A helical minibinder against a Chengkuizengella cytochrome

The target was a c-type cytochrome from Chengkuizengella, possibly a single domain of the protein, and the binder was a three-helix design of 74 residues.

Target sequence: MSKMKKVFIIISLITIFTTACGDNNNVSEENQTSTAVDKNSPAYEIYQQNGCISCHGTDLEGKMGSLTNLQDVGARLNEDEIKNTLLNGKTGTVMPAYGESLSEEDIDTLTSWLSENQ

Starting binder: SMLRRMHREIYRIMMRIARRFGMSERFMRALRFLYREMRRLIEEEENEERIMELIRDFIDIFLFMMRHYGRHNN

Backbone model:
């Protein structure tokens, strides 16, 4: 109990710290310039529901620099390479394997969508 | 700076949490990779607001890893 309570307190402190920066409700936070992502598509729903935003961003911009940028991934990888990355992840990185957690249909939907990003 | 020290202290907390929950060695290697890459971005950044955003991203990615990476046999 005391260890779990200590962990909860630490997590709560982190949450409070990160939330303190979100004071303004600027409706124009989307700068729209380089990439217009269709956030209503079935592919984006899969992308969002599976936590891809955590590393790759709301607009596919990448949160860990160019290694995680998906805005031109179709220019760098073909469909088979994209599908393989989704199925198996990337060894030694934070990119997990989705082959056992996503359906084949969802993986194919993500793969096709990502391959269109040139 | 204080933000760079905070990033390092958050990492130490994450390592402690991961060990307490029995995360695999694969998870621990991925967490070390995450810290190294985020540290590189933070060290290159001079804007404190951007550094705080990177620290928030660091925390968000760790929470993602706890949900997806560790419990599926790592």
């Amino acid at each position: 109990m005391s260890k779990m309570k200590k962990v909860f307190i630490i997590i709560s402190l982190i949450t409070i710290f990160t939330t303190a920066c979100g004071d303004n409700n600027n409706v124009s936070e989307e700068n729209q310039t380089s990439t217009a992502v269709d956030k209503n598509s079935p592919a984006y729903e899969i992308y969002q529901q599976n936590g891809c935003i955590s590393c790759h961003g709301t607009d596919l911009e990448g949160k860990m620099g160019s290694l995680t940028n998906l805005q031109d991934v179709g220019a760098r990888l073909n469909e088979d390479e994209i599908k393989n990355t989704l199925l198996n992840g990337k060894t030694g990185t934070v990119m997990p394997a989705y082959g056992e957690s996503l359906s084949e249909e969802d993986i194919d939907t993500l793969t096709s969508w990502l391959s269109e990003n040139q | 700076s204080m933000l760079r020290r905070m990033h390092r202290e958050i990492y130490r907390i994450m390592m402690r949490i991961a060990r307490r929950f029995g995360m695999s060695e694969r998870f621990m290697r991925a967490l070390r990779f995450l810290y190294r890459e985020m540290r590189r971005l933070i060290e290159e950044e001079e804007n404190e607001e951007r550094i705080m955003e990177l620290i928030r991203d660091f925390i968000d990615i760790f929470l993602f890893m706890m949900r997806h990476y560790g419990r599926h046999n790592n």

The site on the target included a largely hydrophobic helical stretch from Met4 to Thr18, further helical residues around Cys55, and loops bearing Lys63 to Gly65 and Gly92 to Tyr98. All structures and binding effects described here were computed, and none was measured. Each mutant was compared with the parent sequence, meaning the best design up to that point.

If the swap p.Phe21Leu were made in the starting binder, binding would probably be compromised. Phe21, in the first helix, had rested against target Met4, whereas the leucine mutant could not be placed reliably on the target. The smaller, branched side chain may have covered the methionine less well. The parent sequence was kept.

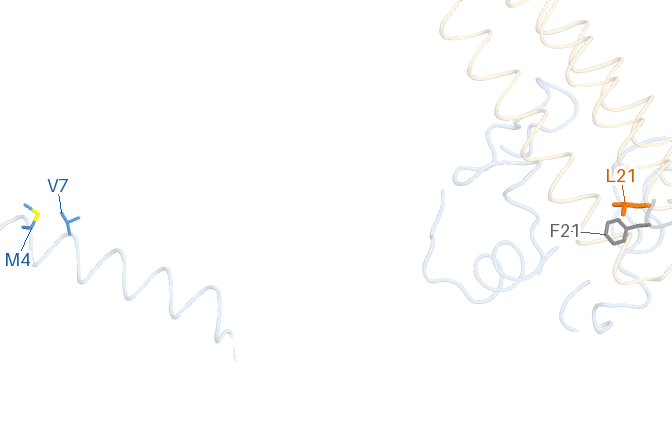
The swap p.Phe21Leu beside target Met4 and Val7, with the old side chain in gray, the new one in orange and target residues in blue. Dashes in these pictures mark polar contacts in a single prediction; some don't hold up in repeat predictions, and the text doesn't count them.

For p.Met6Val, the predicted binding verdict was neutral. Neither methionine nor valine at this first-helix position made lasting contact with the target, so exchanging one nonpolar residue for another apparently disturbed little. Met6 was retained.

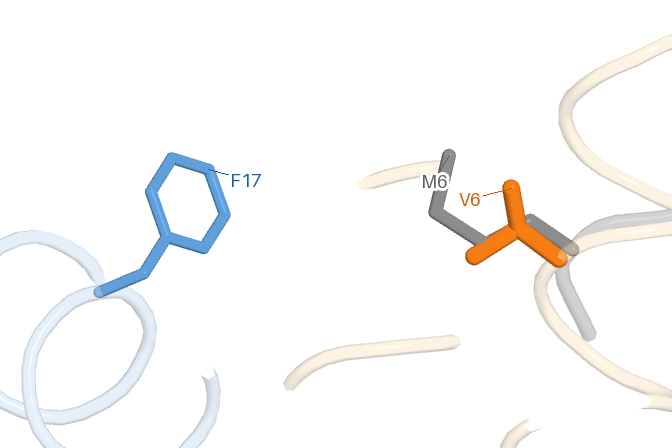
The swap p.Met6Val, shown with target Phe17.

Applied to the parent sequence, p.Leu41Gln yielded a far looser binder in the model. Leu41, in the second helix, had lain against target Met64, and with glutamine no dependable complex emerged. A polar amide is costly to bury and was probably a poor neighbor for the methionine. Leucine stayed.

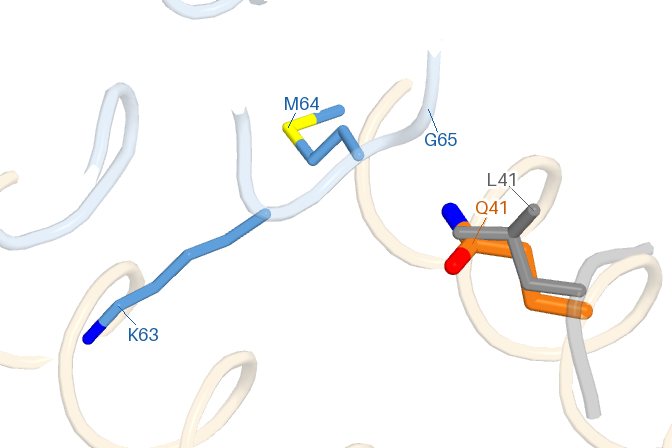
The p.Leu41Gln mutant laid onto the earlier pose, near target Lys63, Met64 and Gly65.

With p.Phe33Leu, binding would probably be severely compromised. The ring of Phe33, also in the second helix, had touched both Met64 and Thr93 of the target, while the mutant's position on the target was uncertain. Leucine presumably lacked the reach and flat surface to span the two loops, and the swap was dropped.

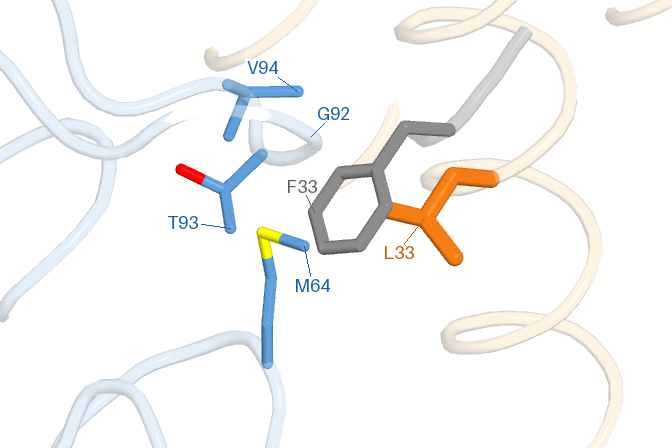
The swap p.Phe33Leu among target Met64, Gly92, Thr93 and Val94.

For p.Phe33Tyr together with p.Arg56Gln, the computed verdict was unfavorable. Tyr33 kept the contact with target Thr93 but lost Met64. In the third helix, Gln56 gave up the packing that arginine had made against target Thr18. Binder Arg20 also moved away from the like-charged target Lys3, a possible relief that evidently did not compensate. The loss could not be assigned to either swap alone, and neither was kept.

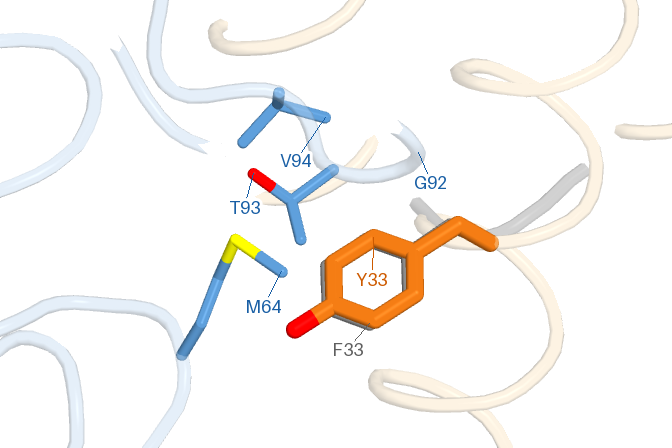
The swap p.Phe33Tyr with target Met64, Gly92, Thr93 and Val94.

Combining p.Phe33Tyr with p.His68Phe yielded a binder predicted to be tighter. His68, late in the third helix, had only grazed target Asn50, whereas Phe68 settled against target Pro96 and Tyr98, whose rings suit a nonpolar aromatic partner. Tyr33 again touched only Thr93. The binder shifted, parting its Arg20 from target Lys3 and its Arg56 from target Thr18. The new ring contacts offered a plausible explanation, although the swaps were not separated here. This double mutant became the parent sequence.

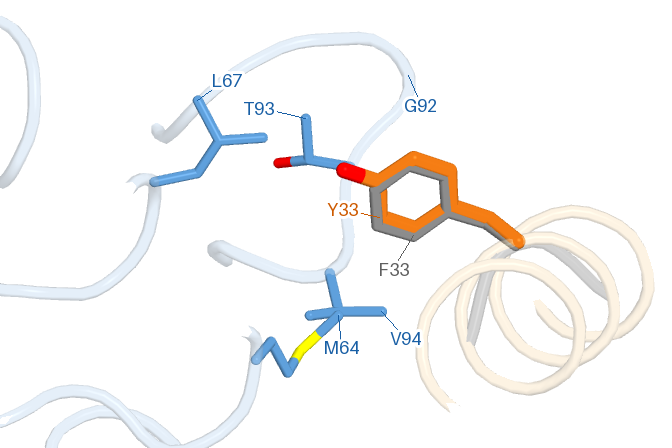
The swap p.Phe33Tyr near target Met64, Leu67, Gly92, Thr93 and Val94, with the old binder laid onto the new pose.

If the reversion p.Tyr33Phe were then made, binding would probably be improved. The pose moved again, and the restored phenylalanine reached target Met64 and Gly92 as well as Thr93. The tyrosine hydroxyl had presumably been too bulky or polar for this spot. Because this mutant differed from the start only by p.His68Phe, the predicted gain up to this point belonged to that swap. It became the parent sequence.

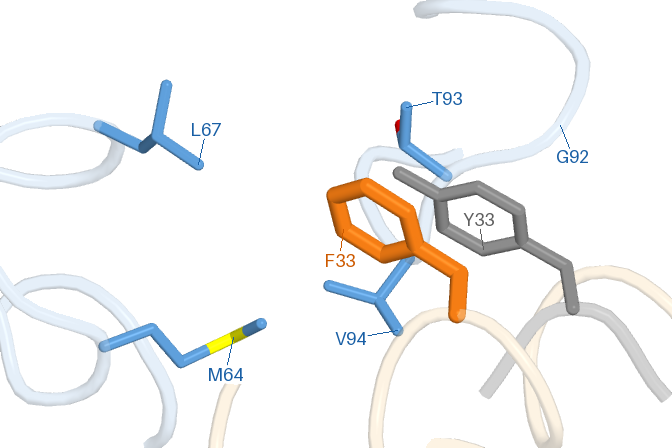
The swap p.Tyr33Phe among target Met64, Leu67, Gly92, Thr93 and Val94.

On p.Leu34Phe, the modelled verdict was strongly unfavorable. Leu34, in the second helix, had fitted against target Met64 and Val94, but phenylalanine left the complex without a trustworthy arrangement. The rigid ring was probably the wrong shape for the space, and leucine was retained.

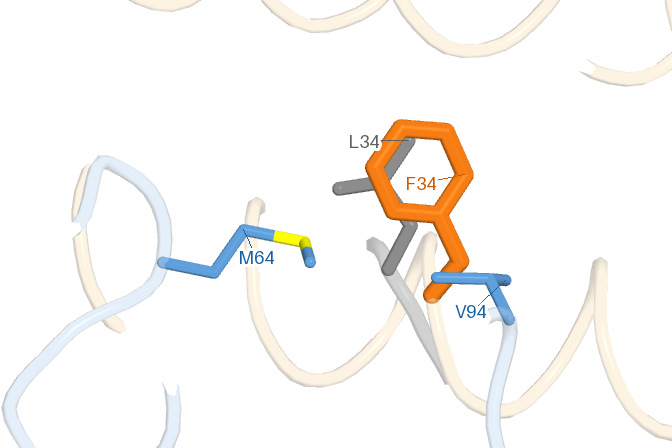
The swap p.Leu34Phe beside target Met64 and Val94.

The swap p.Arg40Leu yielded a binder computed to be about equivalent to the parent sequence. Arg40, in the second helix, had merely brushed target Met64, and leucine found no regular partner. The position seemed too peripheral for added hydrophobicity to help, so arginine stayed.

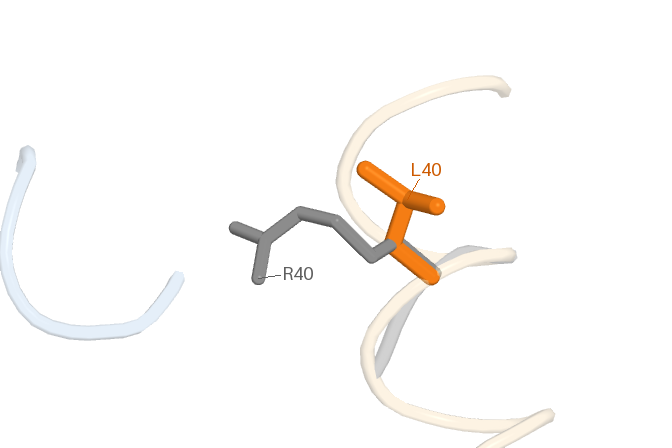
The swap p.Arg40Leu, with the old binder laid onto the new pose and no target residue close enough to draw.

If p.Phe62Met were introduced, binding would probably be greatly compromised. Phe62, in the third helix, had no persistent target contact, yet the mutant could not be docked convincingly. The contacts did not explain this, though the ring may have supported the binder's own fold. Phe62 was kept.

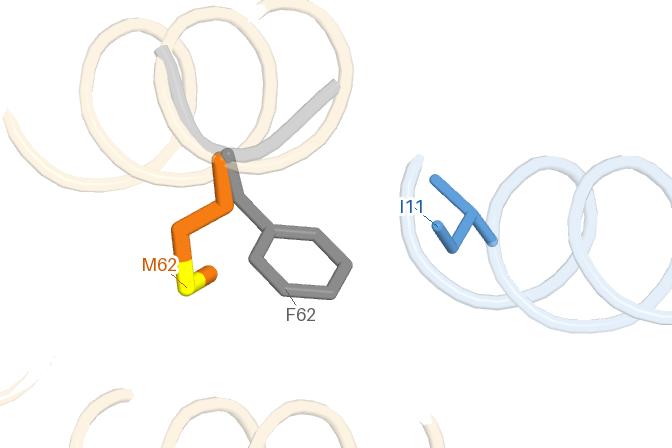
The p.Phe62Met mutant laid onto the earlier pose, near target Ile11.

For p.Phe21Trp, the predicted verdict was neutral. In this parent sequence Phe21 no longer touched the target consistently, while the larger indole reached target Met4 and Phe8. The added contact brought no clear benefit, and the swap was not adopted.

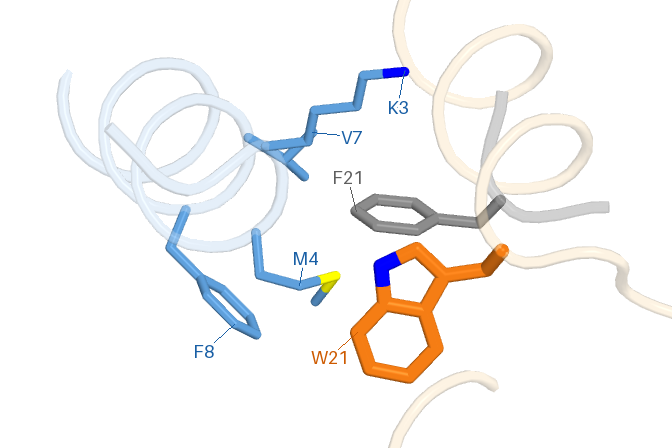
The swap p.Phe21Trp with target Lys3, Met4, Val7 and Phe8.

The swap p.Leu34Ile yielded a much looser binder in the prediction. Isoleucine still met target Met64 and Val94, but neighboring binder Phe33 lost its hold on target Met64, Gly92 and Thr93. Branching closer to the backbone may have displaced that ring. With the phenylalanine result, this suggested that position 34 needed leucine's particular shape, and Leu34 remained.

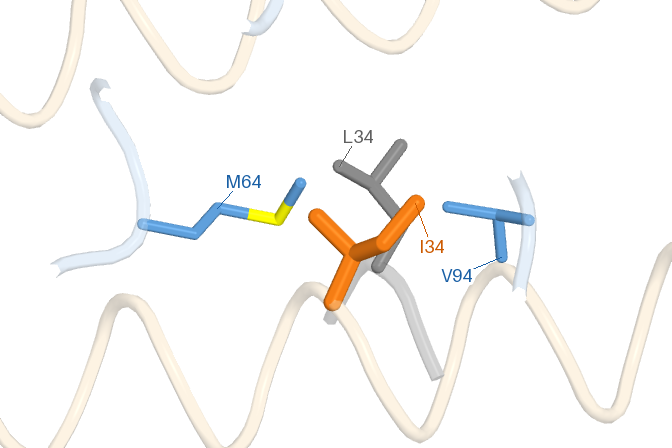
The swap p.Leu34Ile beside target Met64 and Val94.

With p.Phe21Arg, binding would probably be essentially untouched. Neither residue engaged the target steadily, and the loss of contact between binder Ile59 and target Ile14 carried no evident cost. Position 21 thus looked permissive in this background, although leucine had fared badly in the starting binder, where Phe21 did touch the target. The parent sequence stood.

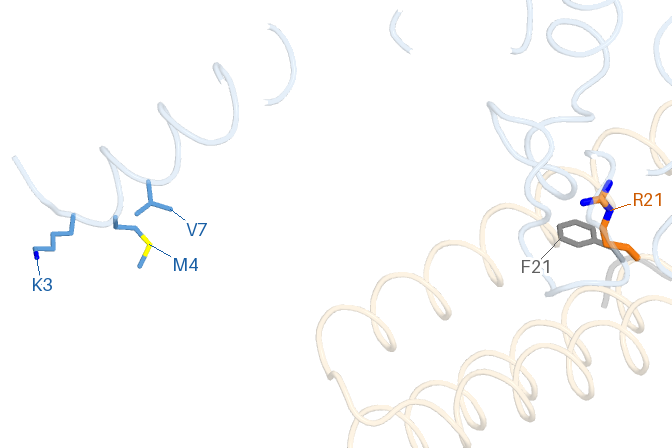
The swap p.Phe21Arg near target Lys3, Met4 and Val7.

For the third-helix pair p.Leu63Glu and p.Met65Phe, the computed verdict was strongly unfavorable. Leu63 had made no stable target contact and Glu63 only skimmed target Thr15, while Phe65 met target Val94 as methionine had. Elsewhere, binder Phe33 traded target Met64 for Val94, and binder Leu41 lost target Gly65. A charge near the hydrophobic target helix or crowding by the new ring could have been responsible. Both swaps were discarded.

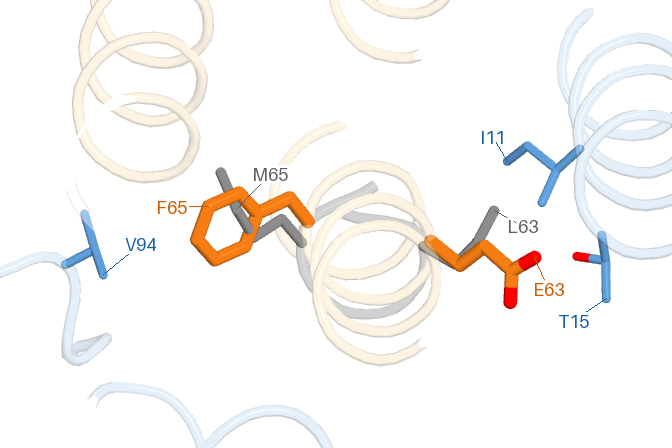
The swaps p.Leu63Glu and p.Met65Phe with target Ile11, Thr15 and Val94.

Applied to the parent sequence, p.Met6Lys yielded a binder predicted to be far looser. Met6 had no regular target partner, yet the mutant gave no credible complex, so direct contacts offered no explanation. Since valine had been tolerated earlier, the position may have needed to stay nonpolar, perhaps for the binder's own packing. Methionine was kept.

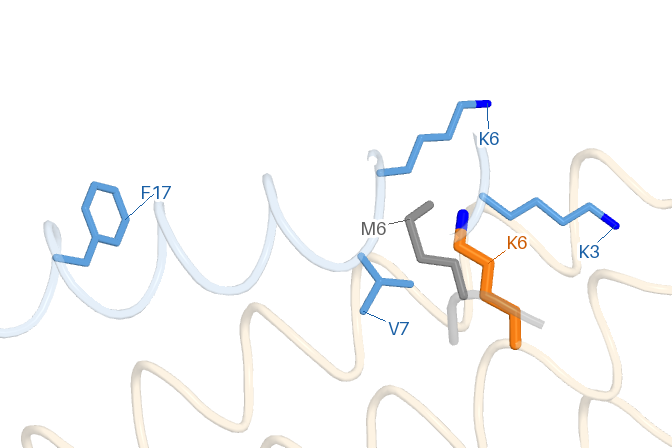
The swap p.Met6Lys with target Lys3, Lys6, Val7 and Phe17.

If p.Asp57Asn were made, binding would probably be improved. Asp57, in the third helix, had packed against target Lys63 and formed a salt bridge with it. Asparagine kept the packing and made a hydrogen bond to the lysine's backbone, while binder Asp60 took over the salt bridge. An amide can donate hydrogen bonds, unlike a carboxylate, and the gain plausibly came from holding Lys63 by both backbone and side chain. The swap was adopted.

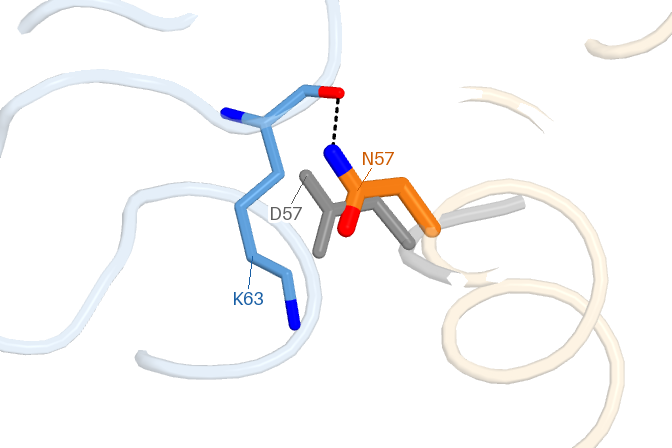
The swap p.Asp57Asn beside target Lys63.

That mutant, carrying p.Asp57Asn and p.His68Phe, was the best design overall. Its interface was modelled with confidence, and its predicted binding was far better than that of the start.

Final binder: SMLRRMHREIYRIMMRIARRFGMSERFMRALRFLYREMRRLIEEEENEERIMELIRNFIDIFLFMMRFYGRHNN

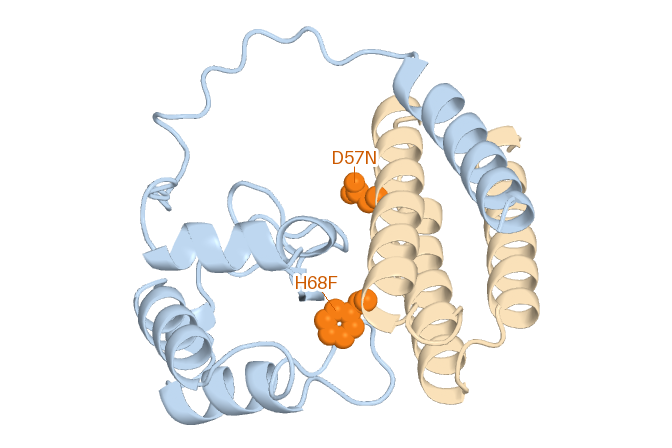
The final complex, with the target in pale blue, the binder in pale orange and the side chains that differ from the start as orange spheres.

The predictions favored a close-fitting nonpolar surface around target Met64 and Val94. In the binder, this meant phenylalanine at 33 and leucine at 34 and 41, accompanied by Glu37, Met38, Ile61 and Met65, whose individual contributions were not isolated. They also favored phenylalanine at 68 against target Pro96 and Tyr98, with binder Phe64 and Tyr69 alongside, and asparagine at 57 for the backbone of target Lys63, leaving its charge to binder Asp60. Binder Ile17, Phe21, Arg56 and Ile59 lay along the target's first helical stretch, although position 21 had accepted tryptophan and arginine, and the peripheral position 40 had accepted leucine.

The changes to avoid, according to the models, were leucine or tyrosine at 33, a ring or a beta-branched chain at 34, a polar amide at 41, and glutamate at 63 combined with phenylalanine at 65. Leucine at 21 also warranted caution. Even without direct target contact, the predictions favored keeping position 6 nonpolar and retaining phenylalanine at 62.